# Nanobody swaps against a DUF6870 protein

The target was a DUF6870 domain-containing protein from Eubacteriales. Its binding site combined a largely hydrophobic surface of helices and strands with a neighbouring acidic loop.

Target sequence: MKMTNENHIRIDGETLAAELGYDNLLEMRMELSRMSNMRPGELKPEDLTELTEIEVDETLTEEQQVLSLLRQTRNPYYYRYEGMIVTISDNGRKQLEHFLSECLFGE

Starting nanobody: QVQLVESGGGLVQPGGSLRLSCAASRSISSFFSMGWYRQAPGKERESVASHFGQFIVMYADSVKGRFTISRDNAKNTVYLQMNSLKPEDTAVYYCTTYIKSTGERSWGQGTQVTVSS

The two are predicted to dock like this:
């Protein structure tokens, strides 16, 4: 995968869904929505990605960073760190939802 | 060699608010994490809130819903907005950074927050 300096991510939603292990884009959309709406008591730490295993590169554009998180996690909304559950920031959630809308939902 | 300068501490009544600032001497985008720990008298230093890049945040359970961490990359500054303060929030608050590639953690000198009637 290669991202450009023009803040454009060129990826087909069905292709991304398959890459991330979903049967199709609809399933990916439904699962991400479910994860976004999970309550704290529903989260199991073993289902979450350990934060120190995630590569974060702030020289990337915001869209590139969101795509990078999607590729490194199953649940991009919550993470594990030192025995705690940590969460995507309000800005990160907005950018993730913006990316999903534009790149996956055809908007 | 990261230099961290905290400000914004003080004395406030229960239910009050304070905003802490921490300015870094280098670009904050180079840190794996940047955030706040606190240490109350007779207790161990504990994590309060941290940014991991601009997209991931952590809050201690005791401050969720009351404290908000934010960043201004242009100013190399991280903020901690502290609302609905309680006496148990009384502590010295330390700004901290962590560089994953070297394992190096840096600390500020701390700023006192006191919540008392």
């Amino acid at each position: 995968m290669k991202m450009t300096n023009e803040n454009h991510i060129r990826i087909d939603g069905e292709t991304l869904a398959a890459e991330l292990g979903y049967d199709n884009l609809l399933e990916m959309r439904m699962e991400l929505s479910r994860m976004s709406n999970m309550r704290p008591g529903e989260l199991k730490p073993e289902d979450l990605t350990e934060l120190t295993e995630i590569e974060v590169d702030e020289t990337l554009t915001e869209e590139q960073q969101v795509l990078s998180l999607l590729r490194q996690t199953r649940n991009p909304y919550y993470y594990r760190y030192e025995g705690m559950i940590v969460t995507i920031s309000d800005n990160g959630r907005k950018q993730l939802e913006h990316f999903l809308s534009e790149c996956l939902f055809g908007e | 060699q990261v230099q961290l300068v905290e400000s914004g501490g003080g004395l406030v009544q229960p239910g009050g608010s304070l905003r802490l600032s921490c300015a870094a001497s280098r670009s904050i985008s180079s840190f794996f994490s940047m955030g706040w720990y606190r240490q109350a008298p007779g207790k161990e230093r504990e994590s309060v809130a941290s940014h991991f890049g601009q997209f991931i945040v952590m809050y201690a359970d005791s401050v969720k819903g009351r404290f908000t961490i934010s960043r201004d990359n242009a100013k190399n500054t991280v903020y901690l907005q502290m609302n609905s303060l309680k006496p148990e929030d009384t502590a010295v608050y330390y700004c901290t950074t962590y560089i994953k590639s070297t394992g190096e953690r840096s600390w500020g000198q701390g700023t006192q927050v006191t919540v008392s009637s």

Every structure and binding outcome here came from computation, with no experiment behind it. Residues are numbered sequentially along each chain, without an antibody scheme.

In the starting model, binder CDR2 lay along the target strand leading to S89, with binder F55 against target V66, L69 and their neighbours. CDR1, CDR3 and framework R71 met the target stretch from L51 to E58. In each round, a script made swaps in the template, meaning the best design so far.

## Round 1: F32H

F32H in CDR1 improved predicted binding. Phenylalanine had rested against target L51 and T52. Histidine kept T52, reached V56 and hydrogen-bonded to the backbone of target I54, suggesting that a polar ring suited this exposed backbone. Elsewhere, binder Y37 gained a hydrogen bond to target Y81, binder K100 traded its bond to target I54 for contact with E55, and binder V57 lost its backbone pairing with target T87. This variant became the template.

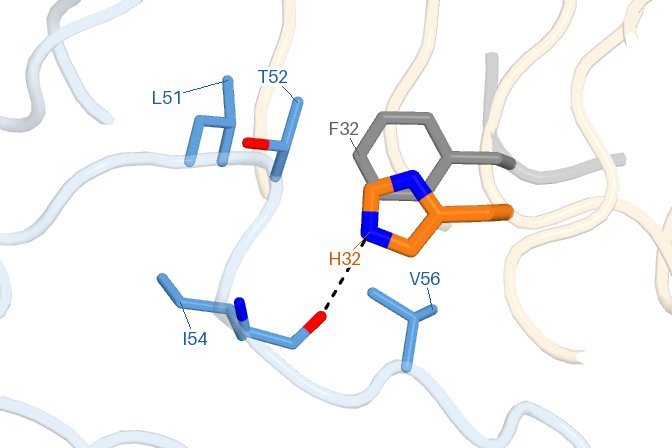
F32H beside target L51, T52, I54 and V56, with the old side chain gray, the new one orange and target residues blue. Throughout, dashed lines are the polar contacts of just the one model drawn; the text follows the consensus of the predictions, so the two can differ.

## Round 2: Q54S and K100R

Q54S in CDR2 and K100R in CDR3 were together expected to hurt greatly. Serine kept the backbone hydrogen bond with target E58. Arginine formed a salt bridge with target E55 but lacked lysine's bond to the T52 backbone, and binder S29 and M58 lost contact with target E58 and M84, respectively. The new charge pair evidently did not compensate, though neither swap could be blamed alone.

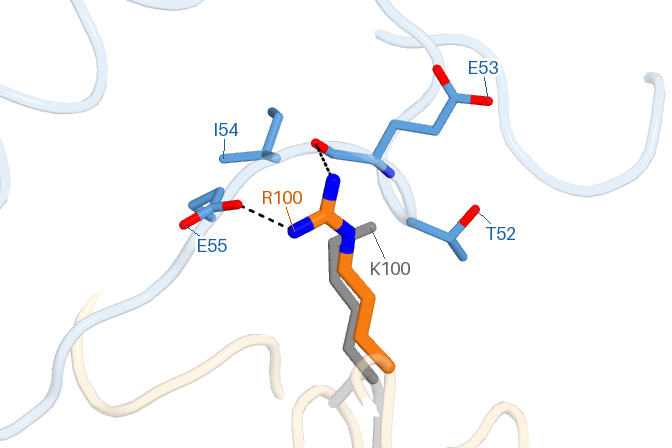
K100R beside target T52, E53, I54 and E55.

## Round 3: S29N and V57Y

Pairing S29N in CDR1 with V57Y in CDR2 sharply reduced predicted binding. Serine had sat against target E58 and valine against target S89. Asparagine only grazed E58, while tyrosine merely brushed V86, T87 and S89. Both side chains grew, yet both contacts loosened.

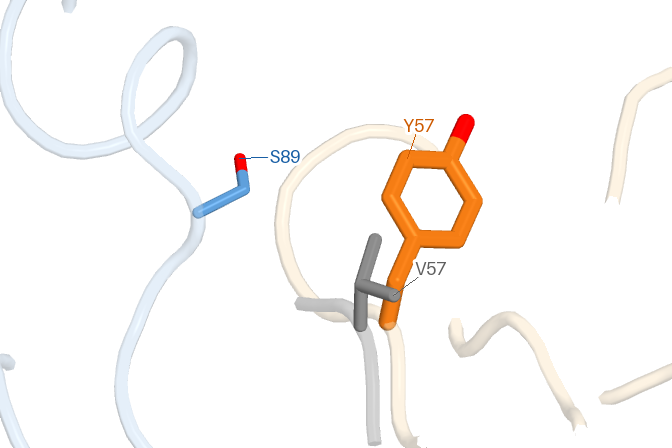
V57Y next to target S89.

## Round 4: S29D, I56A and V57R

With S29D, I56A and V57R, predicted binding fell steeply. The nanobody could not be placed reliably, so its new contacts were unknown. Aspartate may have been repelled by target E58, alanine may have left a gap where isoleucine met target L51 and Y79, or arginine may have crowded target S89.

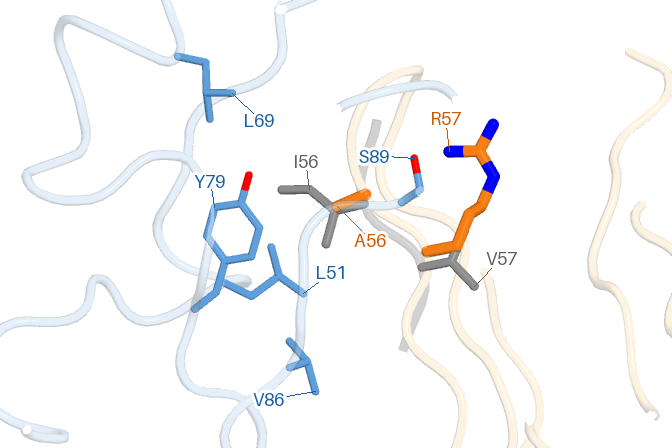
I56A and V57R with target L51, L69, Y79, V86 and S89.

## Round 5: K100S

K100S alone was expected to hurt. Lysine had hydrogen-bonded to the backbone of target T52 and lain against E55, whereas serine held no lasting contact. It was probably too short to reach the acidic loop from CDR3.

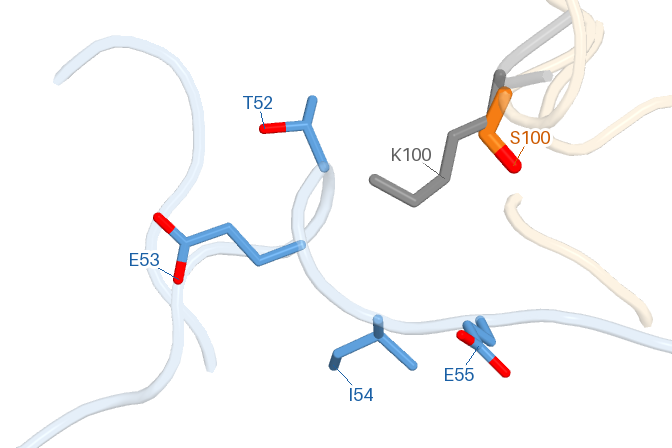
K100S near target T52, E53, I54 and E55.

## Round 6: S29H, F55I and K100Y

The combination of S29H, F55I and K100Y greatly reduced predicted binding. No dependable pose emerged. In the template, binder F55 had nestled among target Q65, V66, L69, G92 and Q95 while its backbone paired with S89. A beta-branched isoleucine might have fitted poorly there, but the other swaps also altered residues contacting target E58, T52 and E55.

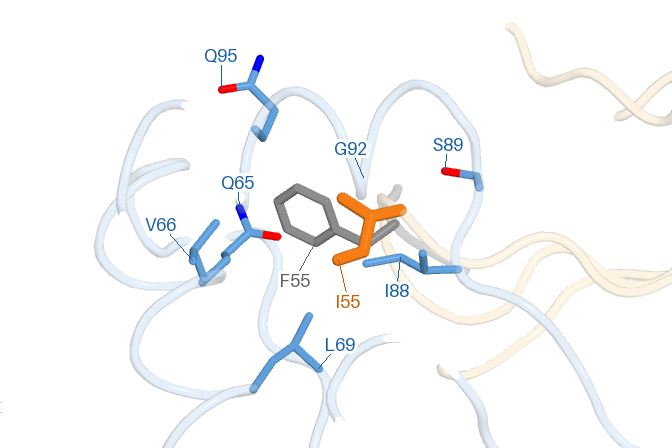
F55I, laid onto the earlier design's pose, among target Q65, V66, L69, S89, G92 and Q95.

## Round 7: S29M and F55A

S29M with F55A was expected to hurt badly. The binding pose was again uncertain. Alanine would leave most of the hollow beside target V66 and L69 empty, a plausible cause, although an effect of methionine near target E58 could not be excluded.

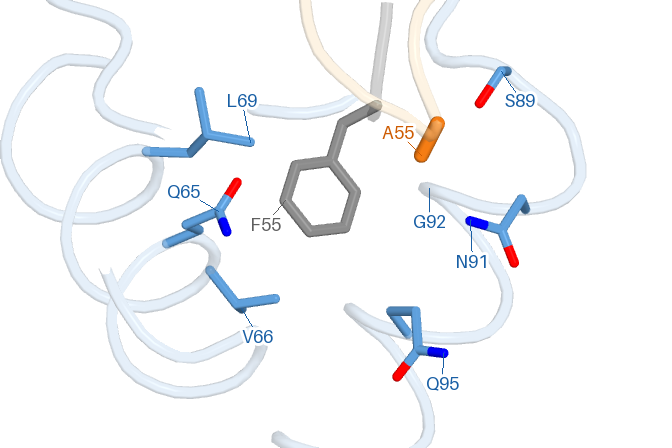
F55A, laid onto the earlier design's pose, with target Q65, V66, L69, S89, G92 and Q95.

## Round 8: F55W

F55W by itself strongly reduced predicted binding. Tryptophan kept phenylalanine's neighbours and the backbone bonds to target S89, and added a hydrogen bond to Q65, while binder M58 lost touch with target M84. These contacts did not readily explain so large a drop. The double ring may have been too bulky to sit comfortably.

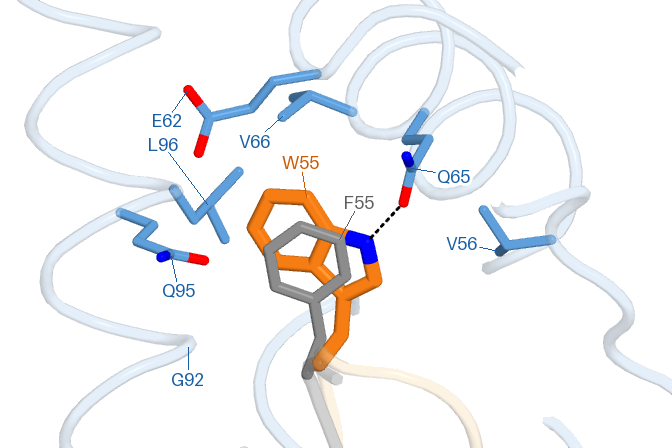
F55W among target E62, Q65, V66, G92 and Q95.

## Round 9: S29Y and F52V

After S29Y and the CDR2 swap F52V, predicted binding was about unchanged. Tyrosine lay against target E58 as serine had, and valine kept target L51 but no longer reached Y81. Binder Q54 exchanged its backbone bond with target E58 for a hydrogen bond to Q95. The swaps may have been harmless or may have cancelled out, and neither was carried forward.

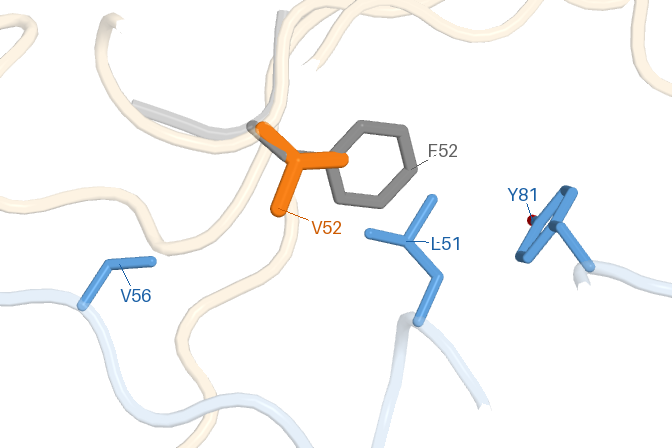
F52V with target L51, V56 and Y81.

## Round 10: S29I, M34I and G103D

S29I and M34I in CDR1, with G103D in CDR3, were expected to help. Binder I29 kept the contact with target E58, perhaps offering more surface to the glutamate's carbon chain. Binder positions 34 and 103 had no persistent target contact before or after, so any effect there was presumably indirect. The contacts did not identify the source of the gain, and all three swaps entered the template.

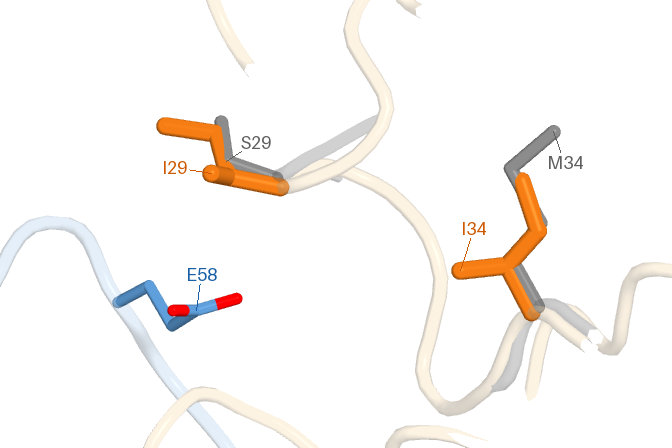
S29I and M34I shown with target E58.

## Round 11: H32F, Q54R and R105E

Predicted binding was much reduced by H32F, Q54R and the CDR3 swap R105E. The variant gave no trustworthy pose. Each replaced residue had made hydrogen bonds: H32 to the backbone of target L51 and I54, Q54 to target E58 and Q65, and R105 to target Y81. Disturbing these polar links together probably cost too much.

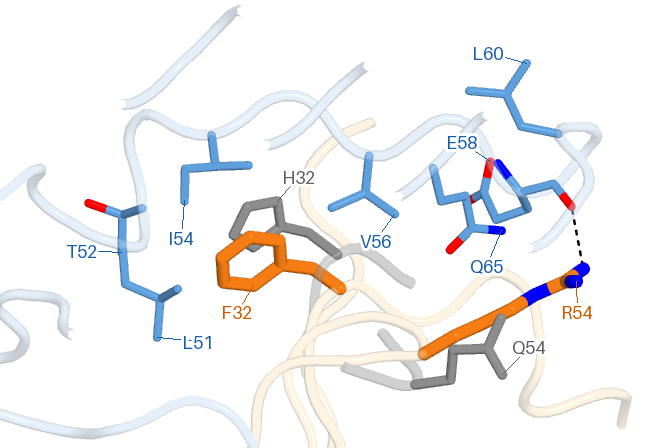
Q54R and H32F with target L51, T52, I54, V56, E58 and Q65.

## Round 12: G53Y

G53Y in CDR2 was expected to hurt severely. Glycine had only skimmed target V56 and E58, and tyrosine pressed against both. Binder V57 regained its pairing with target T87, and binder K100 formed a salt bridge with target E55. However, binder H32 lost its hold on target I54 and V56, and binder Y37 lost its bond to target Y81. The added ring seemed to displace more useful contacts.

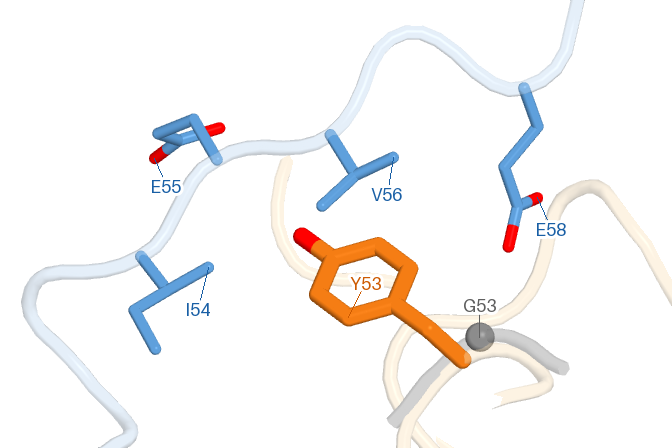
G53Y beside target I54, E55, V56 and E58.

## Round 13: G53S

G53S cut predicted binding sharply. Serine sat closer against target V56 than glycine had, and binder Q54 gained bonds to target S89 and N91. Meanwhile binder I29, H32 and V57 lost contact with target E58, V56 and S89, respectively. Since both small and large replacements fared poorly, this position probably depended on glycine's lack of bulk or its backbone freedom.

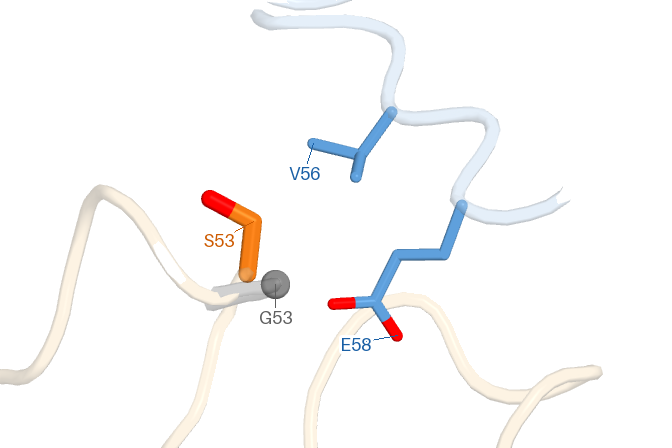
G53S beside target V56 and E58.

## Round 14: F52L

F52L brought a large reduction in predicted binding. Phenylalanine had spanned target L51 and Y81, whereas leucine met L51, I54 and V56, and the nanobody shifted. New contacts formed with target Y81, M84 and Q65, but binder I29 left target E58, and binder H32 and Y37 lost hydrogen bonds to target L51 and Y81. Valine had been tolerated alongside S29Y, so leucine's shape may have mattered more than the missing ring.

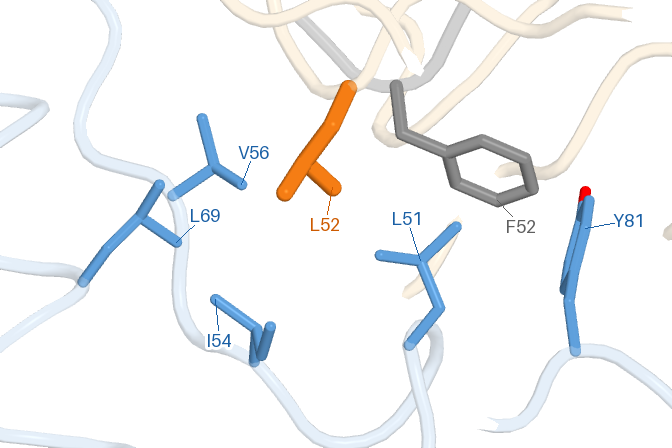
F52L among target L51, I54, V56, L69 and Y81.

## Round 15: I29F and F55L

Together, I29F and F55L improved predicted binding. Binder F29 stayed against target E58. Leucine gave up target E62 but kept Q65, V66, L69, G92, Q95 and the backbone bonds to S89. Next door, binder Q54 settled against target Q65 and gained hydrogen bonds to N91 and Q95. A more compact hydrophobic side chain may have let CDR2 seat better, though neither swap was tested alone. Both joined the template.

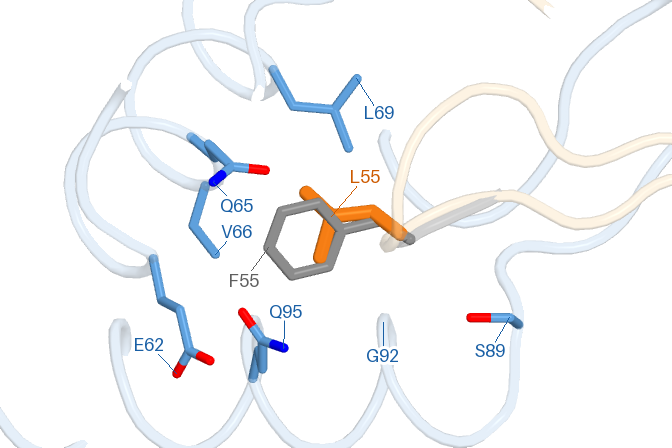
F55L among target E62, Q65, V66, L69, S89, G92 and Q95.

## Round 16: I28W and L55M

I28W in CDR1, combined with L55M, was expected to hurt. Tryptophan, like isoleucine, hardly reached target E58. Methionine retained leucine's contacts except target Q95, perhaps because its unbranched chain filled the hollow less well. A new hydrogen bond from binder S47 to target E82 and a salt bridge from binder K100 to target E55 did not make up the difference.

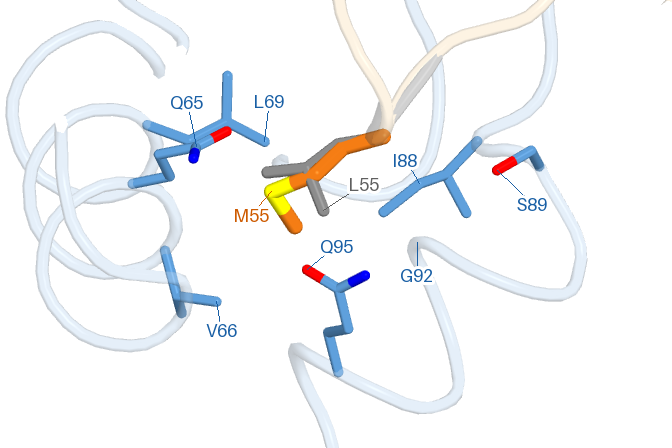
L55M with target Q65, V66, L69, S89, G92 and Q95.

## Round 17: H32N, F52Y and I56L

H32N, F52Y and I56L left predicted binding greatly reduced. Asparagine lost histidine's bonds to the backbone of target L51 and I54 and only brushed V56. Tyrosine kept target L51 without Y81, and leucine traded target L69 for I88. Binder Q54 also lost its bond to target N91, while binder K100 gained a salt bridge with target E55. The loss at position 32 was a plausible contributor but was not isolated.

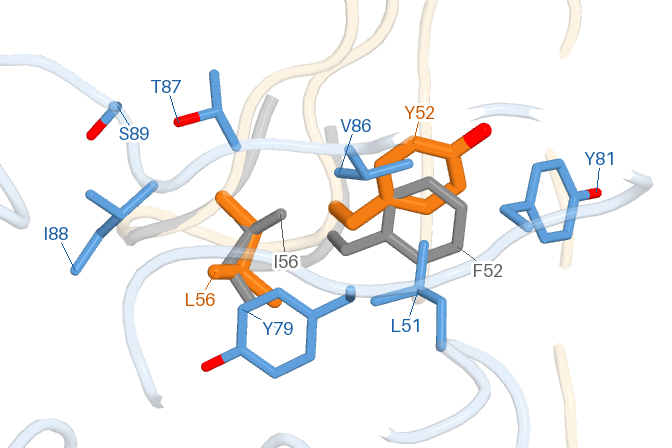
I56L and F52Y with target L51, Y79, Y81 and I88.

## The resulting design: S29F, F32H, M34I, F55L and G103D

The template from round 15 was the best design overall. It had a confidently modelled interface and far better predicted binding than the start.

Final sequence: QVQLVESGGGLVQPGGSLRLSCAASRSIFSFHSIGWYRQAPGKERESVASHFGQLIVMYADSVKGRFTISRDNAKNTVYLQMNSLKPEDTAVYYCTTYIKSTDERSWGQGTQVTVSS

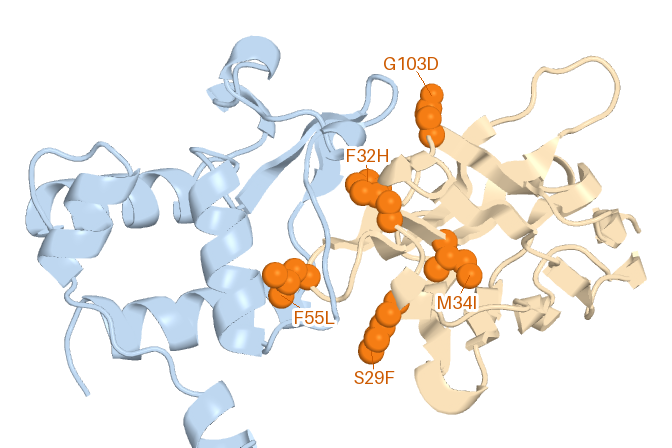
The whole final complex, with the target pale blue, the binder pale orange and side chains that differ from the start as orange spheres.

## What the predictions favored

CDR2 carried much of the modelled interface. At binder position 55, the predictions favored leucine or phenylalanine in the hollow by target V66 and L69, with the backbone paired to S89. Around it, they favored binder F52, I56 and M58 on the hydrophobic surface of target L51, Y79, Y81 and V86, a compact V57, glycine at 53, and Q54 bonding to target Q65, N91 and Q95.

Along the acidic loop, they favored binder H32 and K100 for hydrogen bonds to the target backbone. Target E58 was met by binder R71, which was never varied, and by position 29, where isoleucine and phenylalanine each appeared in improved combinations.

The clearest swaps to avoid were those expected to hurt alone: G53S, G53Y, F52L, F55W and K100S. An extra hydrogen bond or a salt bridge to target E55 was no guarantee of improved predicted binding, especially when established contacts were lost.